# Substitutions in a minibinder against a DUF3126 domain-containing protein

The target is a DUF3126 domain-containing protein from Hyphomicrobiales.

Target sequence: MPPAQLRGRRFSGKATPSQPAQEDPLDKTELRKLQGFLQEAFGNEGIKVTQGKRNPEDADVHFGQRQIGTISVDDEDGDRSFAFEMAIPVERPVLQDYLRRLFETDKLKIVARAKKTDSVELNHGDDFLGIISADDPKGKSFTLQMAILDFDLEAF

Starting binder sequence: GIYFRLIVEAKTKKGILEYELTFESEDENFLENLKKELEEGLEFVKNFEFESPEEDIKAMKKFIHAFEKELKKVEKLLQ

The two are predicted to dock like this:
């Protein structure tokens, strides 16, 4: 029976981090695919993704008239991917109900993490979507972060 | 025998993590046994405790996707 292991490795070249500031801008094909992905991920066709007005390298995400978050390009590891970020202006006890109401679905679930008290997972049904982290120790607001990779977009 | 190898690497906040599954079998149950090994690997990566889950989301998705992709191939071959 072959072994299955998860191992850490030190990556050479960490002594002086390079911080590339610029990636290729989001194009119209990517914007359309990102919209389709988020609509399916949240089960809501009302989600719209458009080129960012303040930063054309980013995208704005709306639900109805409300801007709910932004998408930025994440290319630090050489694999082009996208980061969706959304502010959640409510306390932890009402997180799940707030998100279910916002996206008009009962399939969103908050999953506690055993060893982390300042973050939870967001799932749609059994599918992992992202991490929700407290913005401060008082837990008055949170931020959702999702990674969207090229394979997420292949069907769109 | 028939040979299968899966290696997945992903950058995390603490460095590069690597998962390797090597499976070799000589019998007619190769695909069924490989499916079981892939299912166990998928469960392992889904339950892996990343130290910075909010910063390691990309790595989590890369590991999960790698196992789901191979499982889909195996399940199609078993039909």
């Amino acid at each position: 029976m072959p072994p299955a292991q998860l191992r850490g490795r030190r990556f050479s070249g960490k002594a002086t981090p390079s911080q590339p500031a610029q990636e290729d801008p989001l194009d119209k094909t990517e914007l359309r695919k990102l919209q389709g992905f988020l609509q399916e991920a949240f089960g809501n066709e009302g989600i719209k993704v458009t080129q960012g007005k303040r930063n054309p390298e980013d995208a704005d995400v709306h639900f109805g008239q409300r801007q709910i978050g932004t998408i930025s390009v994440d290319d630090e590891d050489g694999d082009r991917s996208f980061a969706f970020e959304m502010a959640i202006p409510v306390e932890r006890p009402v997180l799940q109900d707030y998100l279910r109401r916002l996206f008009e679905t009962d399939k969103l679930k908050i999953v506690a993490r055993a060893k982390k008290t300042d973050s939870v997972e967001l799932n749609h049904g059994d599918d992992f979507l992202g991490i929700i982290s407290a913005d401060d120790p008082k837990g008055k607001s949170f931020t959702l972060q999702m990674a969207i990779l090229d394979f997420d977009l292949e069907a769109f | 025998g028939i040979y299968f190898r899966l290696i997945v690497e992903a950058k995390t906040k603490k460095g590069i993590l690597e998962y390797e599954l090597t499976f070799e079998s000589e019998d007619e149950n190769f695909l069924e046994n490989l499916k079981k090994e892939l299912e166990e690997g998928l469960e392992f990566v889904k339950n892996f405790e990343f130290e910075s889950p909010e910063e390691d989301i990309k790595a989590m998705k890369k590991f999960i996707h790698a196992f789901e992709k191979e499982l889909k191939k195996v399940e199609k071959l078993l039909q």

All structures and outcomes here are computed predictions, untested by experiment.

1. E18Y and K58R on the binder leave predicted binding about level with the starting design. On the binder's second helix, K58 forms a salt bridge with target D77, hydrogen bonds to S81 and the D79 backbone, and lies against L149. Arginine keeps the charge and most of these partners, with its backbone hydrogen bond going to target E76, which may explain the tolerance. Binder position 18, on the second strand, merely trades a glancing contact with target R9 for one with F11. Neither substitution is kept.

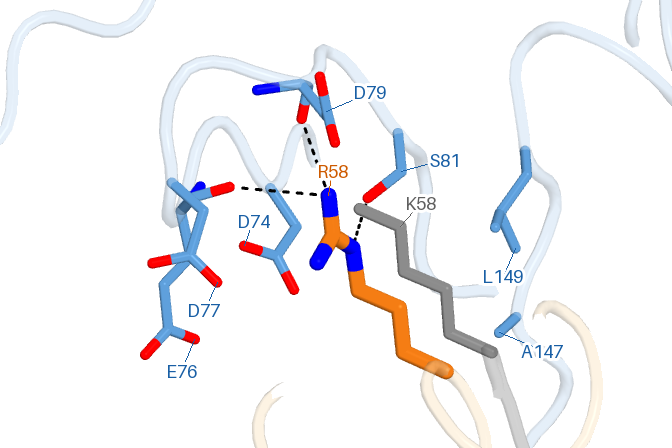
Binder K58R beside target E76, D77, D79, S81 and L149, with the old side chain gray, the new one orange and the target's residues blue. Each close-up shows one of several predicted models, with close polar atoms joined by dashes; the description keeps to bonds found in a majority of the models.

2. Assessing K46Y suggests far poorer binding to the target. K46, on the binder's first helix, has no lasting target contact, yet with tyrosine there the binder cannot be placed reliably. The contacts do not explain so large a loss. The starting design stays.

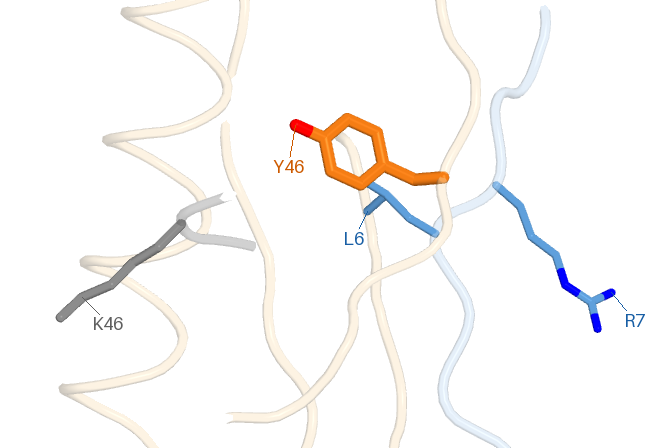
Binder K46Y near target L6 and R7, with the mutant laid onto the earlier design's pose.

3. With L17K and K61S, binding holds steady in the prediction. K61, on the binder's second helix, hydrogen bonds to the target's A147 backbone, rests against A147, L149 and F151, and pairs with D152. Serine retains only hydrogen bonds, to the backbones of target Q145 and A147. On the second strand, binder K17 grazes target F11, where leucine had no regular partner. The binder shifts, bringing its F23 and E37 against target L6 but separating its K58 from target D77. Gains and losses may cancel, and the pair is dropped.

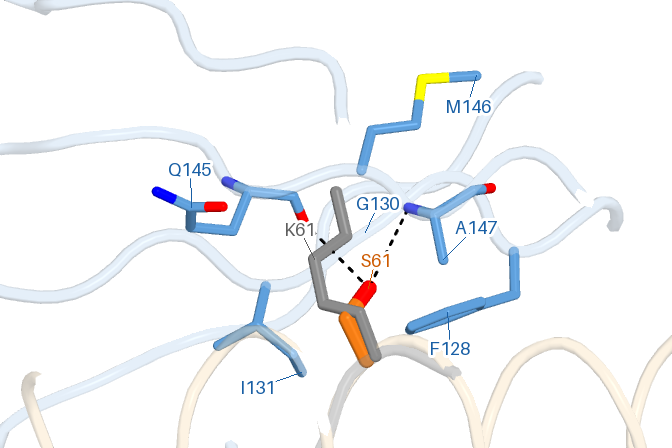
Binder K61S near target F128, Q145 and A147, with the old binder laid onto the new pose.

4. Y19T and F50E on the binder bring predicted binding down against the best design so far. Y19, on the second strand, leans on target L6, a contact the shorter threonine loses. Binder loop residue F50 only brushes target R113 and K116, whereas E50 makes a backbone hydrogen bond to R113. The pose moves, and binder I57 parts from target Q145 and A147. Lost packing is a plausible cause, though neither substitution can be singled out. Both are discarded.

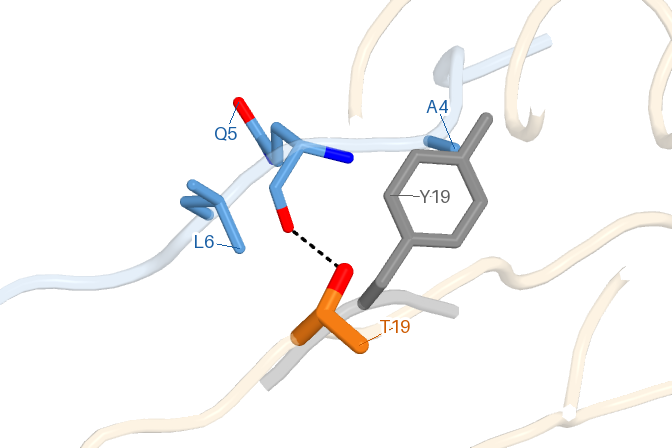
Binder Y19T beside target A4, Q5 and L6.

5. Assessing K46Y together with E49D suggests better binding to the target. Where binder K46 had no stable partner, Y46 lies against target E121 and F128 and makes a backbone hydrogen bond to R113. In the following binder loop, E49 rested on target K115, while the shorter D49 forms a salt bridge with K116. Binder F50 also gains a backbone hydrogen bond to target K116, and binder K58 gains a salt bridge with target D74 while loosening around D77, D79 and S81. Since K46Y alone fares badly in mutant 2, the aspartate appears to allow an arrangement that accommodates the ring. Whether E49D would suffice alone is unknown. Both are carried forward in the new best design so far.

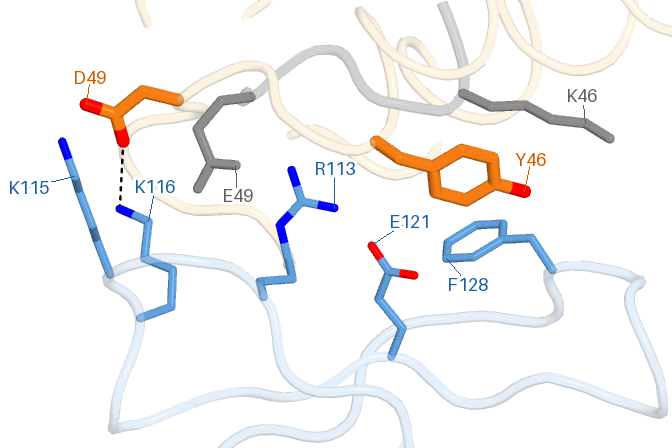
Binder K46Y and E49D with target R113, K115, K116, E121 and F128.

6. With E20Q and F44V, modelled binding drops sharply. E20, on the binder's second strand, only skims target Q5, L6 and R7, and binder F44, on the first helix, has no consistent target contact. The mutant has no dependable placement. Replacing a large aromatic ring with valine, a poor helix former, could unsettle the binder's own fold, but that is an inference from a paired change. Neither is retained.

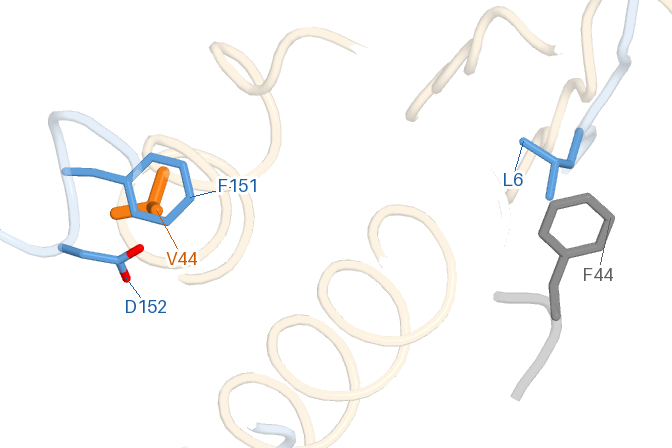
Binder F44V near target L6, F151 and D152, with the mutant laid onto the earlier design's pose.

7. N33V and K61F on the binder put predicted binding far below the best design so far. N33, on the first helix, does not regularly meet the target. Binder K61 lies against target F128 and A147, hydrogen bonds to the A147 backbone and pairs with D152. Phenylalanine can make neither polar interaction, and no convincing complex emerges. Because serine is tolerated in mutant 3, lost hydrogen bonding or added bulk is a likelier cause than lost charge alone, though N33V may contribute. The pair is dropped.

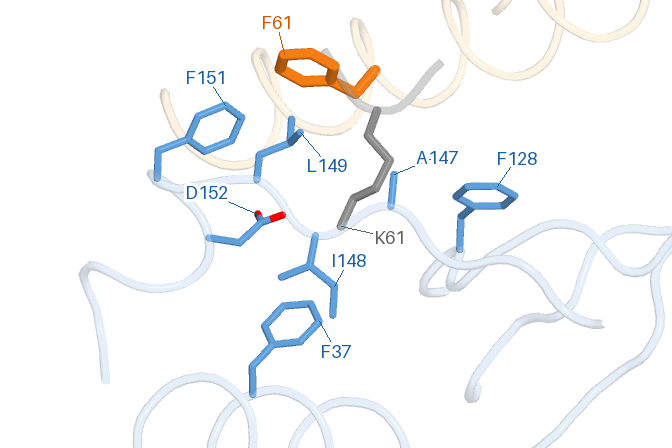
Binder K61F among target F128, A147, L149, F151 and D152.

8. Assessing E18Y with E37M suggests much poorer binding to the target. Binder E18 lightly touches target R7, G8 and R9, while binder E37, on the first helix, has no lasting partner. The mutant's position on the target is uncertain. E18Y is tolerated in mutant 1, which casts suspicion on E37M, but the background differs and the contacts offer no explanation. Neither is kept.

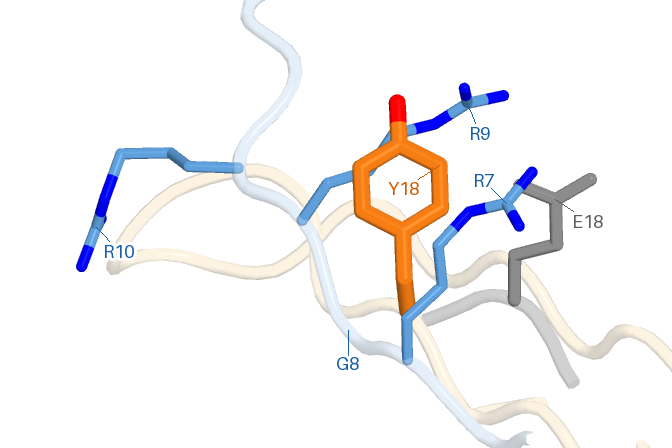
Binder E18Y near target R7, G8, R9 and R10, with the mutant laid onto the earlier design's pose.

9. With P53D, binding to the target rises in the prediction. P53, in the loop before the binder's second helix, sits against target R113, K116 and I131, whereas aspartate has no persistent target contact. The backbone hydrogen bonds nearby rearrange: binder N47 gains one to target K115, binder F50 switches from target K116 to R113, and binder Y46 and F48 lose theirs to R113. Farther away, binder E26 meets target M1. Proline restricts the backbone, so removing it may let the loop settle more favorably. P53D joins K46Y and E49D in the best design so far.

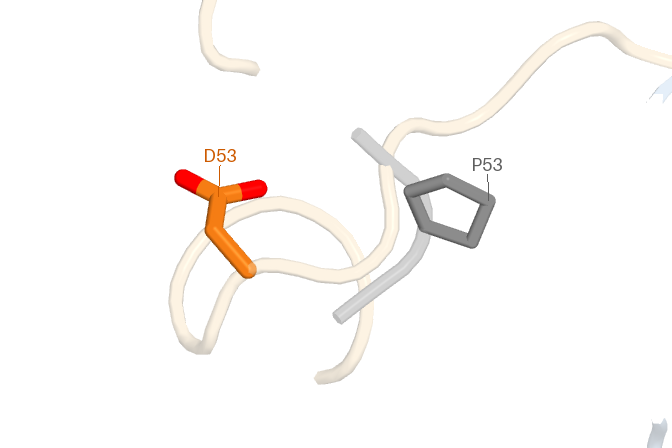
Binder P53D, with the old binder laid onto the new pose and no target residue close enough to draw.

10. Y19R and K61E on the binder send predicted binding far down against the best design so far. Binder Y19 now only grazes target L6, but binder K61 contacts target F128, L149 and F151 while bonding to the A147 backbone and D152. Glutamate cannot donate that hydrogen bond and would bring negative charge toward target D152. This may be why no reliable pose is found, although Y19R could share the blame. Both are discarded.

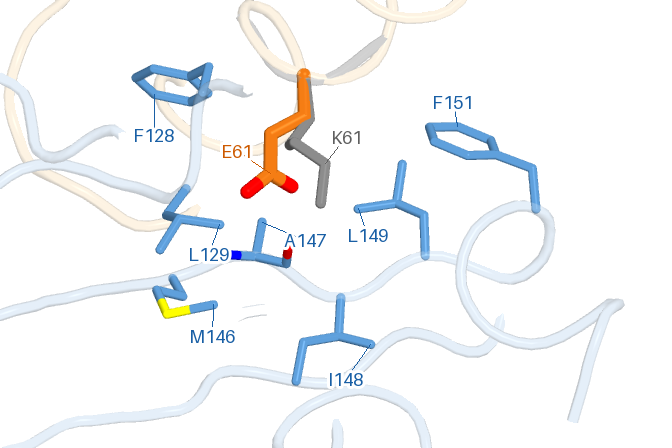
Binder K61E near target F128, A147, L149 and F151, with the mutant laid onto the earlier design's pose.

11. Assessing I16Q suggests essentially unchanged binding to the target. I16, on the binder's second strand, brushes target F11 and S12, while Q16 forms a backbone-to-backbone hydrogen bond with target K14. That bond does not use the glutamine side chain and seems to bring little net benefit. The substitution is not kept.

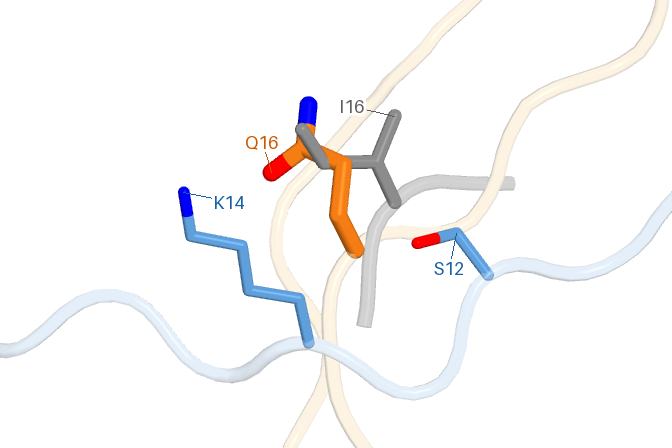
Binder I16Q beside target S12 and K14.

12. With L17W and I57L, computed binding falls steeply. At binder position 17, tryptophan extends leucine's contact with target F11 to S12 and G13. On the second helix, binder I57 fits against target I131 and Q145; leucine keeps Q145 but exchanges I131 for F128, M146 and A147. The binder's second strand gains backbone hydrogen bonds to target S12 and K14, while its N47 loses the bond to target K115. New contacts therefore need not improve a design. Isoleucine's branching may suit this spot better, but neither substitution is tested alone, and both are dropped.

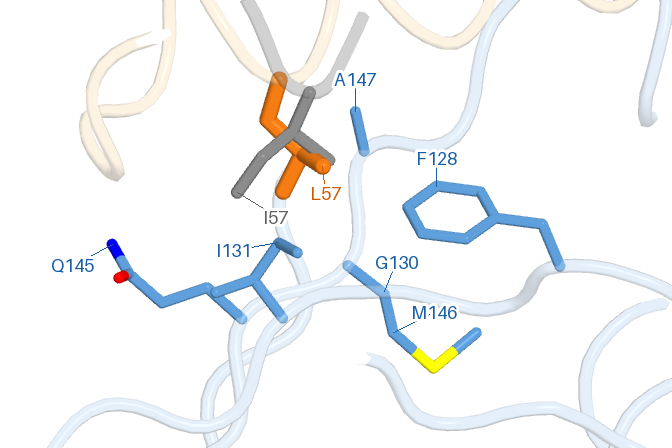
Binder I57L among target F128, I131, Q145, M146 and A147.

13. E26V on the binder leaves predicted binding flat against the best design so far. E26, in a loop, rests on target M1. Valine gives up that contact, and binder F23 comes away from target A4, so these contacts near the start of the target chain appear dispensable. E26 stays.

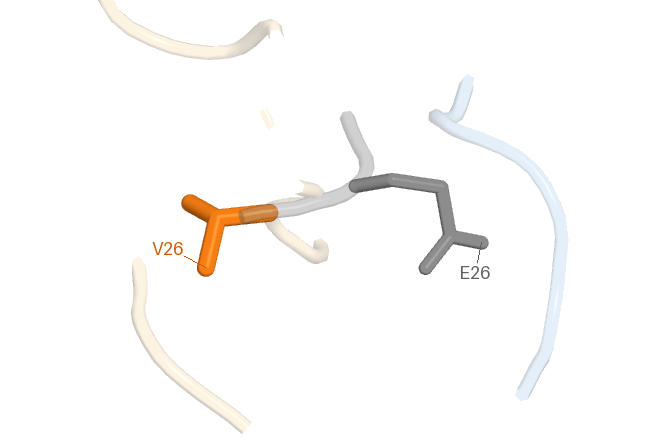
Binder E26V, with the old binder laid onto the new pose and no target residue near enough to show.

14. Assessing D49R suggests far poorer binding to the target. Binder D49 lies against target K115 and forms a salt bridge with K116. Arginine instead pairs with target E121, touches F128 and makes a backbone hydrogen bond to R113. The binder shifts, its Y46 losing target E121 and its K11 losing a salt bridge with target E76. A long positive side chain probably suits the two target lysines poorly and finds an acidic partner at the expense of the wider interface. D49 stays.

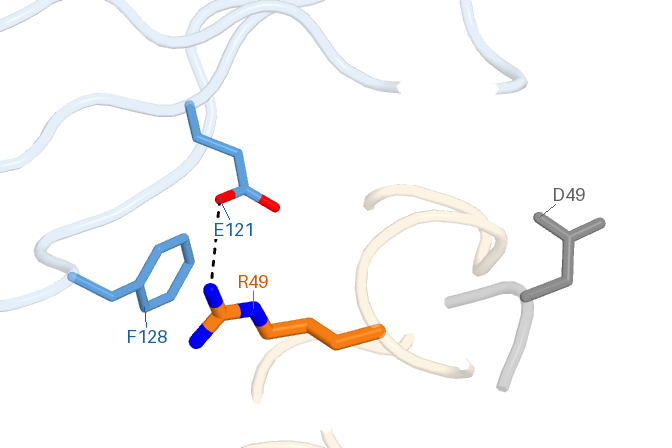
Binder D49R near target E121 and F128, with the old binder laid onto the new pose.

15. With E20W and E37D, modelled binding holds steady. Binder E20 only skims target L6 and R7, whereas tryptophan lies against R10. Binder D37 forms a salt bridge with target R7 that E37 lacked. Both suit arginine chemistry, but the binder loses contacts with target E76, A4 and M1, perhaps offsetting any gain. Neither is carried forward.

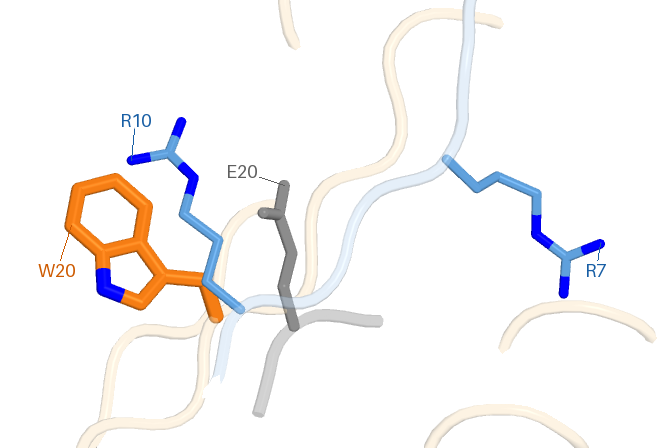
Binder E20W beside target R7 and R10.

16. E26W and D49E on the binder keep predicted binding about level with the best design so far. Tryptophan loses the contact with target M1. Binder E49 stays against target K115 but lacks aspartate's salt bridge with K116, and binder S52 moves its hydrogen bond from target R113 to S133. Set beside D49R, this suggests that an acidic side chain here matters more in this background than one particular salt bridge. The pair is not kept.

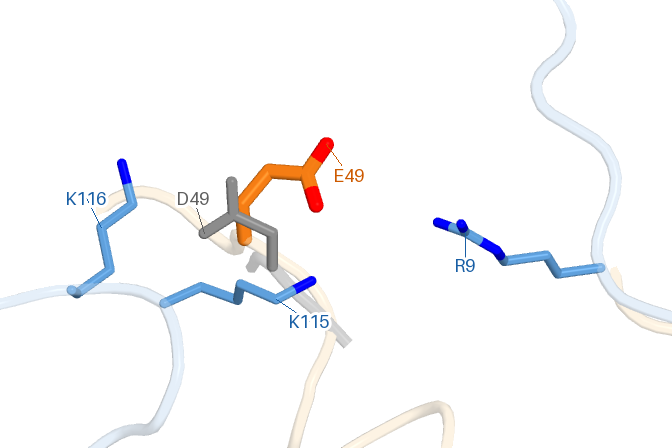
Binder D49E with target R9, K115 and K116.

17. Assessing E26T suggests little change in binding to the target. The shorter threonine only grazes target M1, on which glutamate rested. Binder K61 loses its packing against target L149, while binder E55 is no longer near the like charge of target E76. These effects may be small or may balance. E26 is again retained.

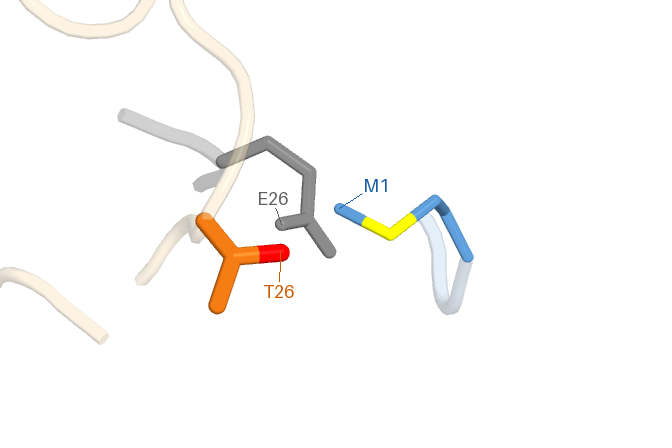
Binder E26T near target M1, with the old binder laid onto the new pose.

18. With S25A, binding stays about the same in the prediction. Neither serine nor alanine at this position on the binder's second strand holds a target contact. Neighboring binder E26 loses target M1, once more without apparent cost. S25A is not kept.

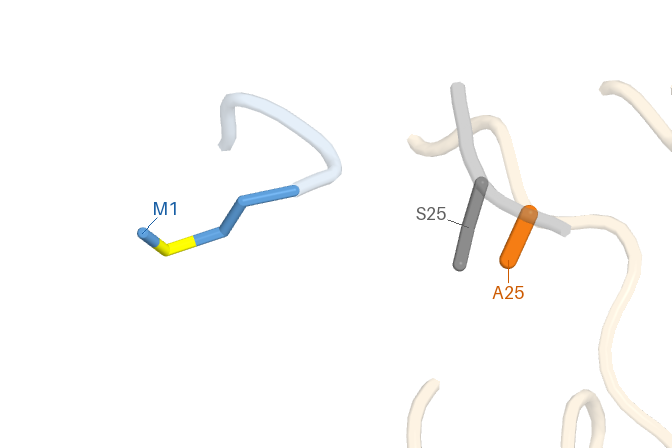
Binder S25A near target M1.

The best design overall is mutant 9, carrying K46Y, E49D and P53D. It is predicted to bind far better than the start, with a confidently modelled interface.

Final binder sequence: GIYFRLIVEAKTKKGILEYELTFESEDENFLENLKKELEEGLEFVYNFDFESDEEDIKAMKKFIHAFEKELKKVEKLLQ

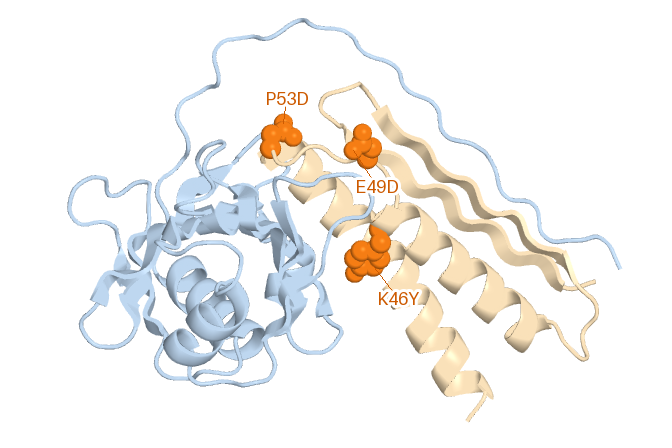
The whole final complex, with the target pale blue, the binder pale orange and the side chains that differ from the start as orange spheres.

The predictions favor an interface carried by the binder's second helix and the loop before it. On the helix, nonpolar I57, M60 and I64 cover target F128 and I131, and binder H65 meets target F151. Binder position 58 suits a long positive side chain facing the target's acidic stretch around D74. Binder position 61 suits a hydrogen bond donor for the target's A147 backbone, with lysine also reaching D152. Around the loop, the predictions favor an acidic binder residue at 49 beside target K115 and K116, tyrosine at binder position 46 when introduced with D49, and aspartate over proline at 53.

The predictions argue against arginine at binder position 49 and against K46Y alone. Less certainly, since they come in pairs, they disfavor phenylalanine or glutamate at 61, leucine at 57 and valine at 44. Extra contacts with the target's N-terminal stretch bring no predicted gain that can be credited to them.